# Side-chain changes in a minibinder against a Cytophagales phospholipase

The target is a phospholipase from Cytophagales, or possibly one domain of it.

Target sequence: MQTHYLSVQKTARFATLHELTDQTRHIWFVCHGYGQLAPYFIQKFAVLPPESHFVVAPEALSRFYMDGFSGKVGATWMTREDRELEIKDYLAYLNQVYKQVISSPKANQKNLQITFWAFRKERLRCRVGPLMGRCILTS

Starting binder: SEEAKEEVIEEAMKIMKQMGGEPEVEEVEYKGRKFRAAYRYLPDGTVIFLISFNLAELEEAEAQ

The two are predicted to dock like this:
Amino acid sequence: MQTHYLSVQKTARFATLHELTDQTRHIWFVCHGYGQLAPYFIQKFAVLPPESHFVVAPEALSRFYMDGFSGKVGATWMTREDRELEIKDYLAYLNQVYKQVISSPKANQKNLQITFWAFRKERLRCRVGPLMGRCILTS
Amino acid sequence: SEEAKEEVIEEAMKIMKQMGGEPEVEEVEYKGRKFRAAYRYLPDGTVIFLISFNLAELEEAEAQ
Repeated sequence: MQTHYLSVQKTARFATLHELTDQTRHIWFVCHGYGQLAPYFIQKFAVLPPESHFVVAPEALSRFYMDGFSGKVGATWMTREDRELEIKDYLAYLNQVYKQVISSPKANQKNLQITFWAFRKERLRCRVGPLMGRCILTS
Repeated sequence: SEEAKEEVIEEAMKIMKQMGGEPEVEEVEYKGRKFRAAYRYLPDGTVIFLISFNLAELEEAEAQ
């Protein structure tokens, strides 16, 4: 038996909360935990002031039914299977989300603060910036 | 600015408290620069982690 690998295109979704405007001073990139979905997770950040805070929640690439074939759906960033390949894939995805958001003319402001939020199972050894996925915590 | 970073940490700690438990602050390093991060341990052993940068600082760090 031989295992082979092939790269494919995948449509991934991300959610936003509030609007990115000339008055935005904070952009948050918030990555949900195991078994969560971005449209629901992002709502925890609704308390942030809408006039100055813009929130972006990327959704993990692997969605699954958490109980059978008709139950609640969750998403995961990786498992123990081909872990390094899954990390490489979601890092590339997260960097694309970051670049798309930051390339907006409205993100070209002085004093723009970029915040990354993630979950992890291990001690913090964070590598941040365009590689914000290095801070993502998975089970 | 440092004031903006402190504001973010305060907001993050409020959100983390709403999820239960007591958040803490830790110093972390990225490309030789020291930054403050907020974190909180959940009952199941996962850690919520947050770090914040000024965009200009982040771009400088990425260029090195």

All structures and binding effects described here come from computation, not measurement.

## 1. V8->M

V8, in the binder's first helix, rests against target W28 and T115. By the model, this design is less likely to bind than the start, which remains the current lead. M8 keeps T115 but leaves W28, which now meets binder A12 and I15 and loses E11. The longer side chain may fit poorly here.

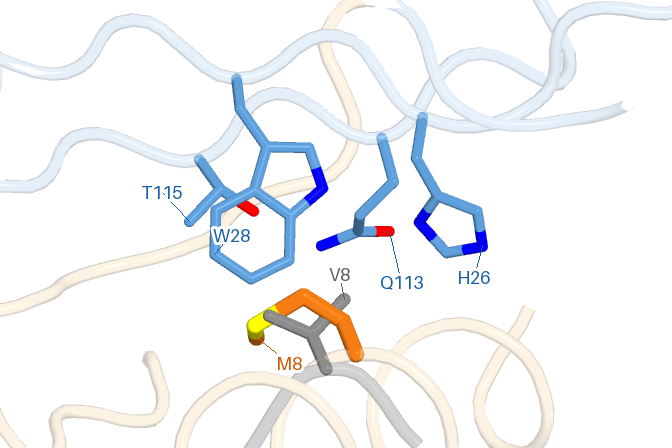
V8->M beside target W28 and T115, with the old side chain gray, the new one orange and target residues blue. Only one of the repeated predictions is pictured each time, with dashes for its possible hydrogen bonds; the discussion ignores those that don't recur across predictions.

## 2. E26->R/Y39->R

Binder Y39, on the second strand, lies against target L124, which E26 on the first only grazes. The modelled likelihood of binding is about the same, and the current lead stays. Neither arginine holds a target contact, suggesting that touching L124 contributes little.

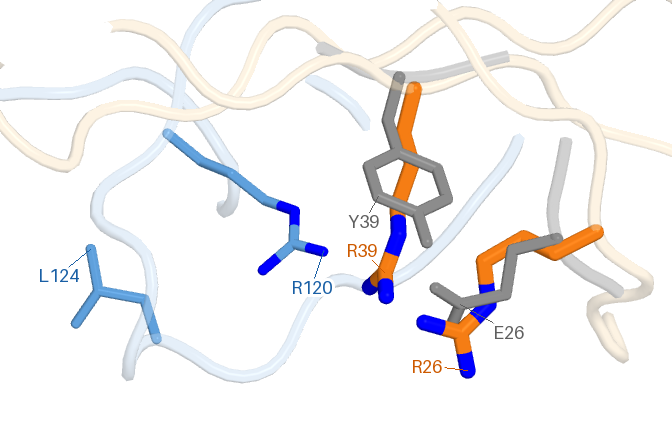
Y39->R and E26->R near target R120 and L124.

## 3. E7->P/M16->L/S52->R

In the first helix, E7 brushes target H26 and M16 meets W117; on the third strand, S52 hydrogen-bonds to target Q113, T115 and the I114 backbone. The model finds binding far less likely. P7 and L16 make no lasting contact, and R52 leans on Q113 without those hydrogen bonds. Their loss, or helix distortion by proline, could be responsible.

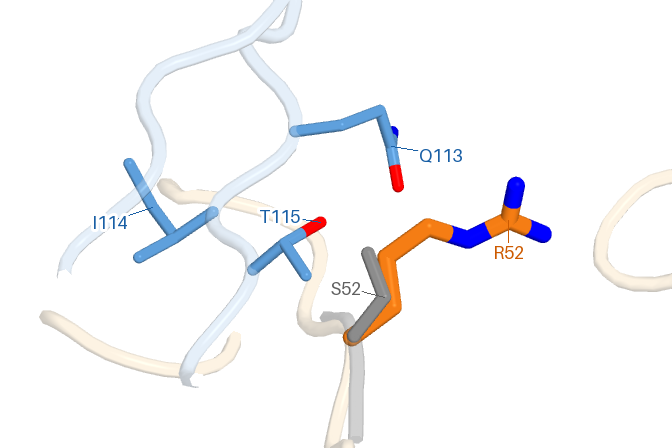
S52->R with target Q113, I114 and T115.

## 4. V8->A/E26->V/A56->E

V8 contacts target W28 and T115, E26 grazes L124, and A56, in the second helix, has no steady partner. This design is more likely to bind, by the model, and becomes the current lead. A8 and E56 only skim the target and V26 stays clear, but binder A4, E7 and A12 now reach target Q113, H26 and W28, respectively. A smaller residue 8 may let the helix settle closer, consistent with the methionine result, although the change is not isolated.

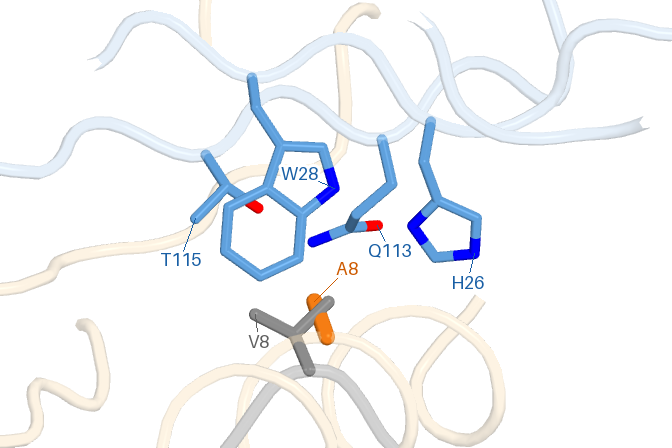
V8->A among target H26, W28, Q113 and T115.

## 5. E7->Q/I15->L/I51->V

E7 hydrogen-bonds to target H26, I15 nestles among F45, V47, L48 and W117, and third-strand I51 meets F116 through backbone and side chain. Binding becomes less likely in the model. Q7 and V51 preserve their contacts, whereas L15 trades target V47 and L48 for W28, which binder A12 loses. Isoleucine's shape may suit this hydrophobic patch better.

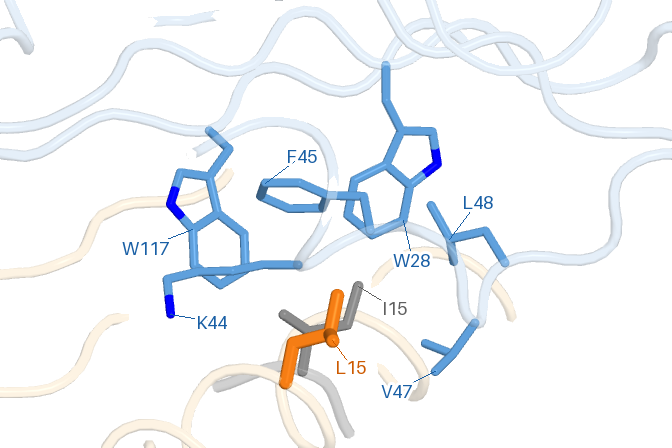
I15->L with target W28, F45, V47, L48 and W117.

## 6. A12->Y

First-helix A12 sits against target W28. With tyrosine, the model rates the binder less likely to bind. Y12 meets W117 instead, while binder I15, M19 and L50 lose target L48, K44 and W117, respectively. The large ring probably crowds its neighbours.

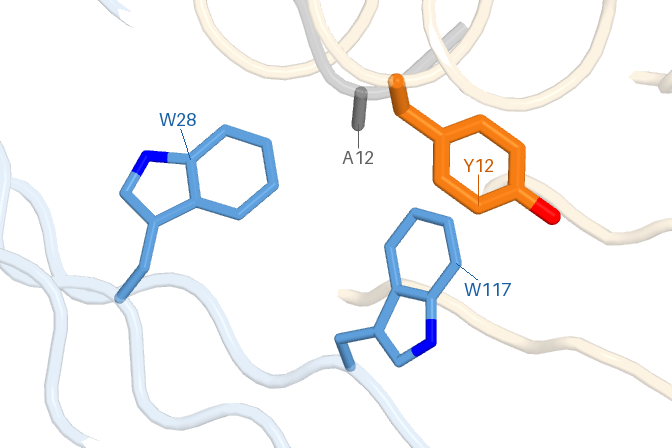
A12->Y beside target W28 and W117.

## 7. K5->S/V47->I

First-helix K5 touches target Q113, and third-strand V47 pairs its backbone with R120. The model judges this design more likely to bind, so both changes enter the current lead. S5 scarcely reaches Q113, I47 keeps the pairing, and binder F49 gains R120, though S52 loses its bond to I114. These contacts do not clearly explain the gain.

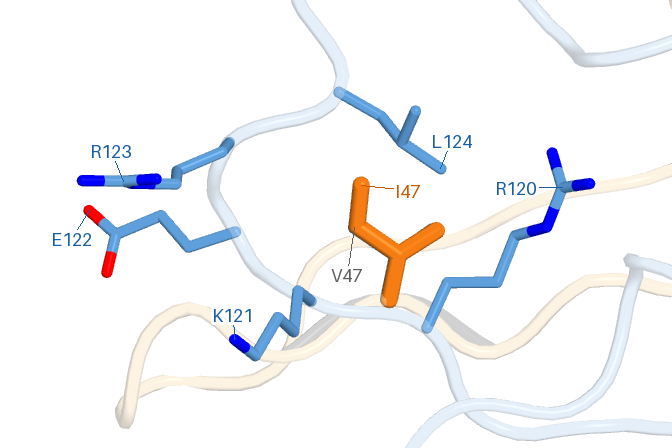
V47->I alongside target R120 to L124.

## 8. I51->V/L55->N

I51 lies on target F116; second-helix L55 contacts I102, L112 and I114 and pairs with the L112 backbone. By the model, binding is far less likely. V51 retains F116 and adds P130. N55 adds a hydrogen bond to L112 but loses I102 and I114, so placing a polar amide in this hydrophobic pocket is the likelier cause.

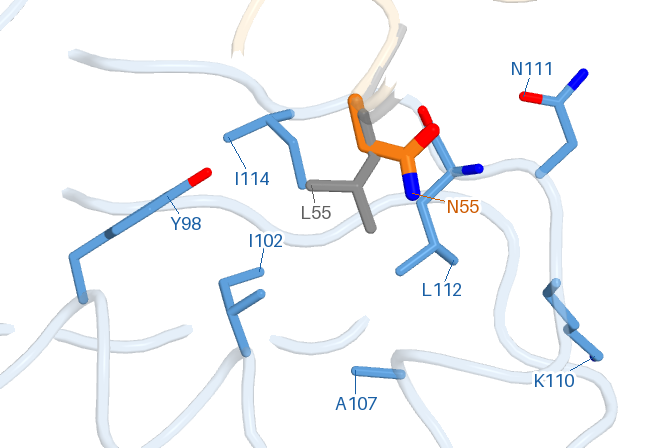
L55->N among target I102, L112 and I114.

## 9. V26->R/G45->A/I47->A

V26 has no steady contact, G45 grazes target E122, and I47 pairs with R120. The resulting design is less likely to bind, according to the model. R26 stays free, A45 skims R120 and E122, and A47 keeps the pairing, while target F119 exchanges binder L42 for T46. Alanine may support the strand less well than branched isoleucine.

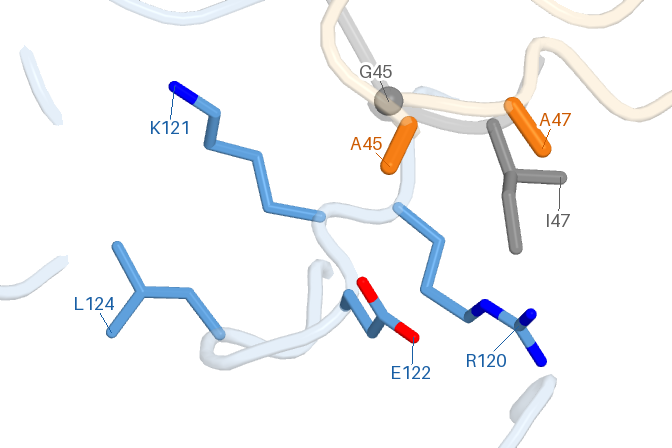
I47->A and G45->A near target R120 and E122.

## 10. E29->F/I51->Y/L55->V

First-strand E29 has no target partner, I51 meets target F116, and L55 sits among I102, L112 and I114. The modelled likelihood of binding falls sharply. F29 contacts nothing, Y51 adds M132, V55 loses I102, and binder L50 leaves W28 and T115. An underfilled pocket at 55 or a strand shifted by tyrosine could each contribute.

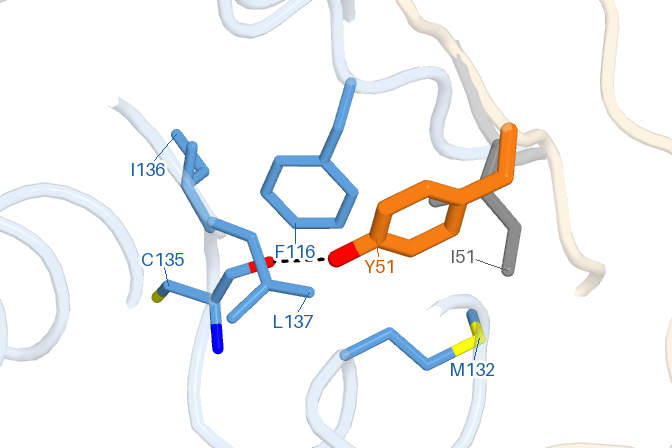
I51->Y with target F116 and M132.

## 11. E11->L/A12->R

First-helix E11 lies along target W28 and L48, and A12 also touches W28. Together the changes make binding far less likely in the model. L11 moves from W28 toward P49 and H53, R12 stays on W28, and binder A4 and E7 lose target Q113 and H26. As with tyrosine, bulk at position 12 may displace the helix.

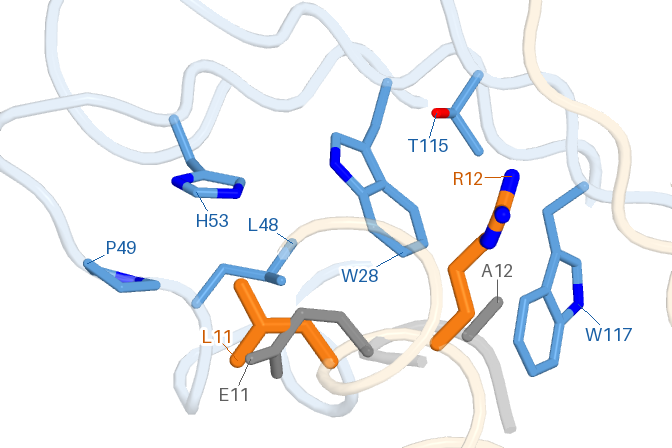
E11->L and A12->R near target W28, L48, P49 and H53.

## 12. A4->K/I51->F

A4 touches target Q113, and I51 rests on F116. This design is less likely to bind than the current lead, by the model. K4 adds target R25, H26 and N111, while F51 keeps only its backbone bond to F116. The ring may fit badly, or lysine may be unwelcome beside positively charged R25.

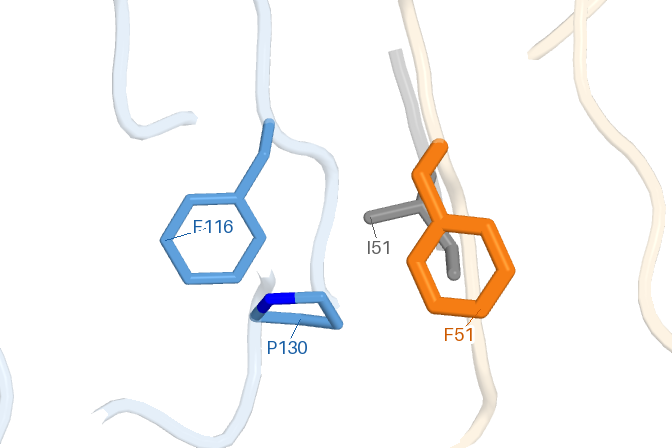
I51->F beside target F116 and P130.

## 13. A4->K/S5->L/E29->D

A4 contacts target Q113, S5 brushes it, and E29 is free. The model again finds binding less likely. K4 adds target R25 and H26, L5 and D29 merely graze Q113 and C126, and binder F49 loses R120. Lysine at position 4 is common to this design and the previous one, which casts suspicion on it without isolating it.

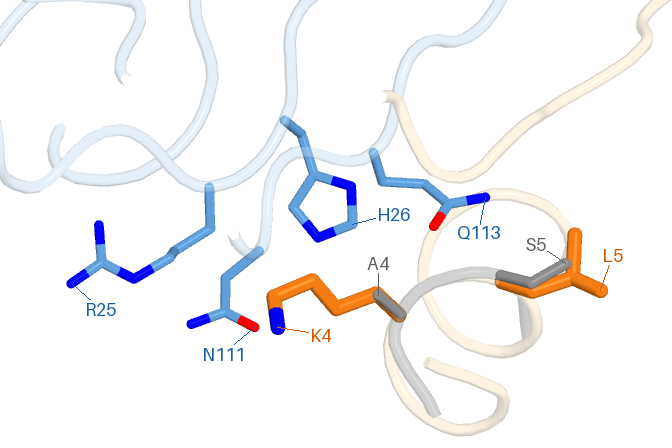
A4->K and S5->L with target R25, H26 and Q113.

## 14. S52->T

S52 hydrogen-bonds to target Q113 and T115 and lies against the latter. Threonine makes the design more likely to bind, by the model, and joins the current lead. T52 keeps these contacts and restores the bond to the I114 backbone, while binder E7 gains one to target H53. Threonine retains the hydroxyl, and its branching probably steadies the strand.

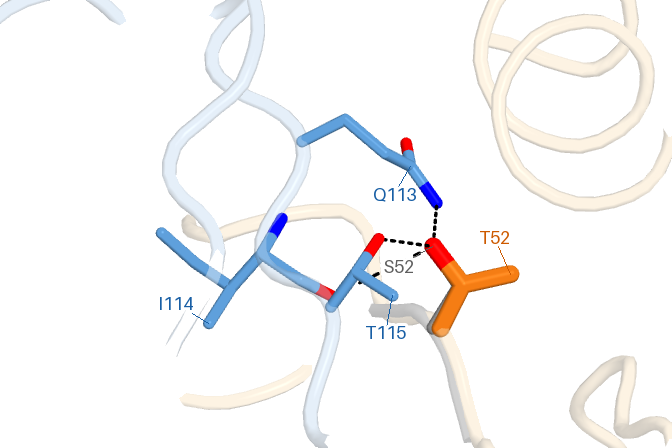
S52->T against target Q113, I114 and T115.

## 15. L55->K/E62->K

In the second helix, L55 occupies the pocket of target I102, L112 and I114, and E62 touches P130. The model considers this design less likely to bind. K55 keeps the pocket contacts and bonds to the A107 backbone, while K62 leaves P130 and grazes Y98. Either the lost contact or the added positive charge could be costly.

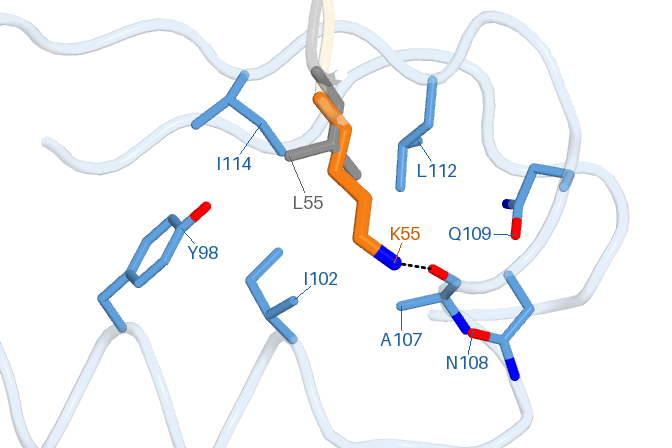
L55->K with target I102, A107, L112 and I114.

## 16. L55->K

Here only L55, the partner of target I102, L112 and I114, changes. Binding is less likely in the model, so this change is unfavorable by itself. K55 again reaches A107, but binder T52 loses its bonds to Q113 and I114 and its packing against T115. The pocket apparently prefers an uncharged hydrophobic side chain to an extra hydrogen bond.

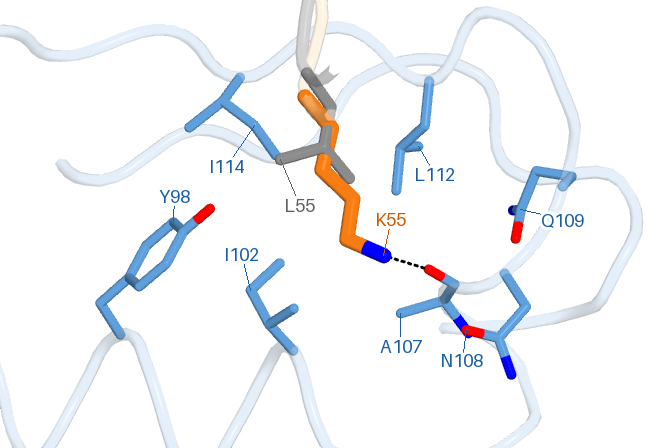
L55->K alone, among target I102, A107, L112 and I114.

## 17. A12->L/F53->Y

A12 touches target W28; third-strand F53 rests on F116 and bonds through its backbone to Q113 and I114. By the model, the design is far less likely to bind. L12 adds T115, while Y53 loses F116 and Q113, hydrogen-bonds to Y98 and meets L131. The hydroxyl may redirect the ring, and position 12 may again be crowded.

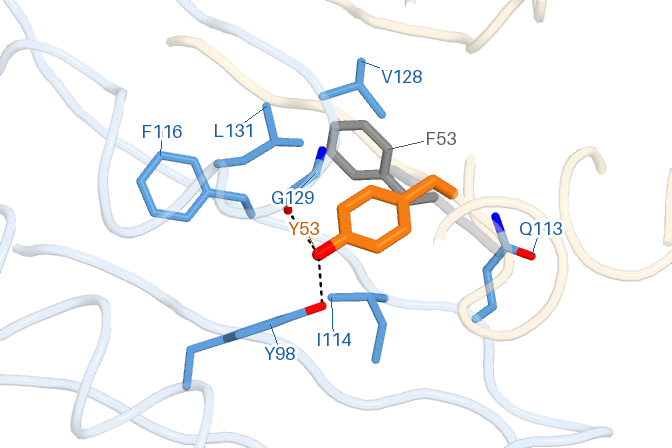
F53->Y with target Y98, I114, F116 and L131.

## 18. E11->L/A37->G/L50->A

E11 contacts target W28 and L48, second-strand A37 has no partner, and third-strand L50 meets W28, T115 and W117. The model rates this design more likely to bind, making it the current lead. L11 keeps both contacts, G37 makes none, A50 only skims the target, and binder I51 loses its packing against F116. Leucine plausibly suits the hydrophobic patch better than glutamate, and a smaller residue 50 may make room, though neither is isolated. The result points to R12 as the likelier problem in design 11.

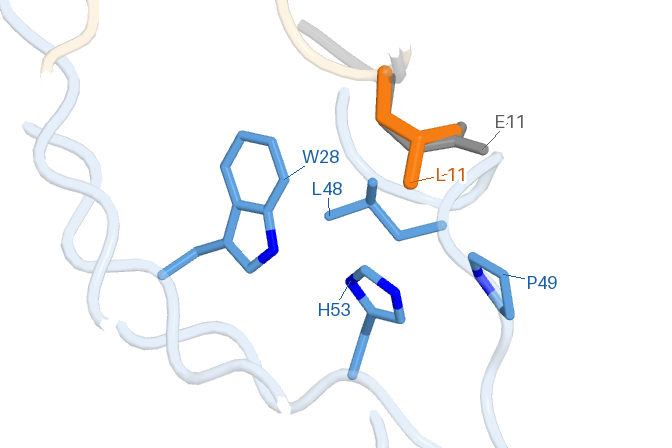
E11->L beside target W28 and L48.

## What the target wants from a binder

Design 18 is the best overall and, by the model, far more likely to bind than the start, with a confidently predicted interface. It carries K5->S/V8->A/E11->L/E26->V/A37->G/V47->I/L50->A/S52->T/A56->E.

Final binder: SEEASEEAIELAMKIMKQMGGEPEVVEVEYKGRKFRGAYRYLPDGTIIFAITFNLEELEEAEAQ

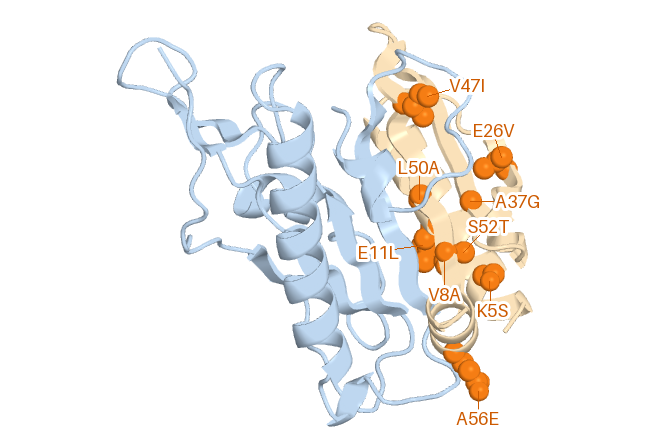
The final complex, with the target pale blue, the binder pale orange and side chains that differ from the start as orange spheres.

The predictions favor a binder strand whose backbone at 47, 49, 51 and 53 pairs with target R120, A118, F116 and I114. They prefer isoleucine at 47 and 51, threonine at 52 for its hydrogen bonds, phenylalanine at 53, and leucine at 55 against target L112 and I114. In the first helix, they favor hydrophobic L11, I15, M16 and M19 over the patch formed by target W28, F45, L48 and W117, with E7 bonding to target H26 and H53. Small residues at binder 8, 12 and perhaps 50 appear to allow a close fit.

The predictions disfavor bulk at 8 or 12 and polar or charged residues at 55. Evidence from combined changes also warns against lysine at 4, proline at 7, aromatic rings at 51, arginine at 52 and tyrosine at 53. Added contacts alone do not ensure better predicted binding.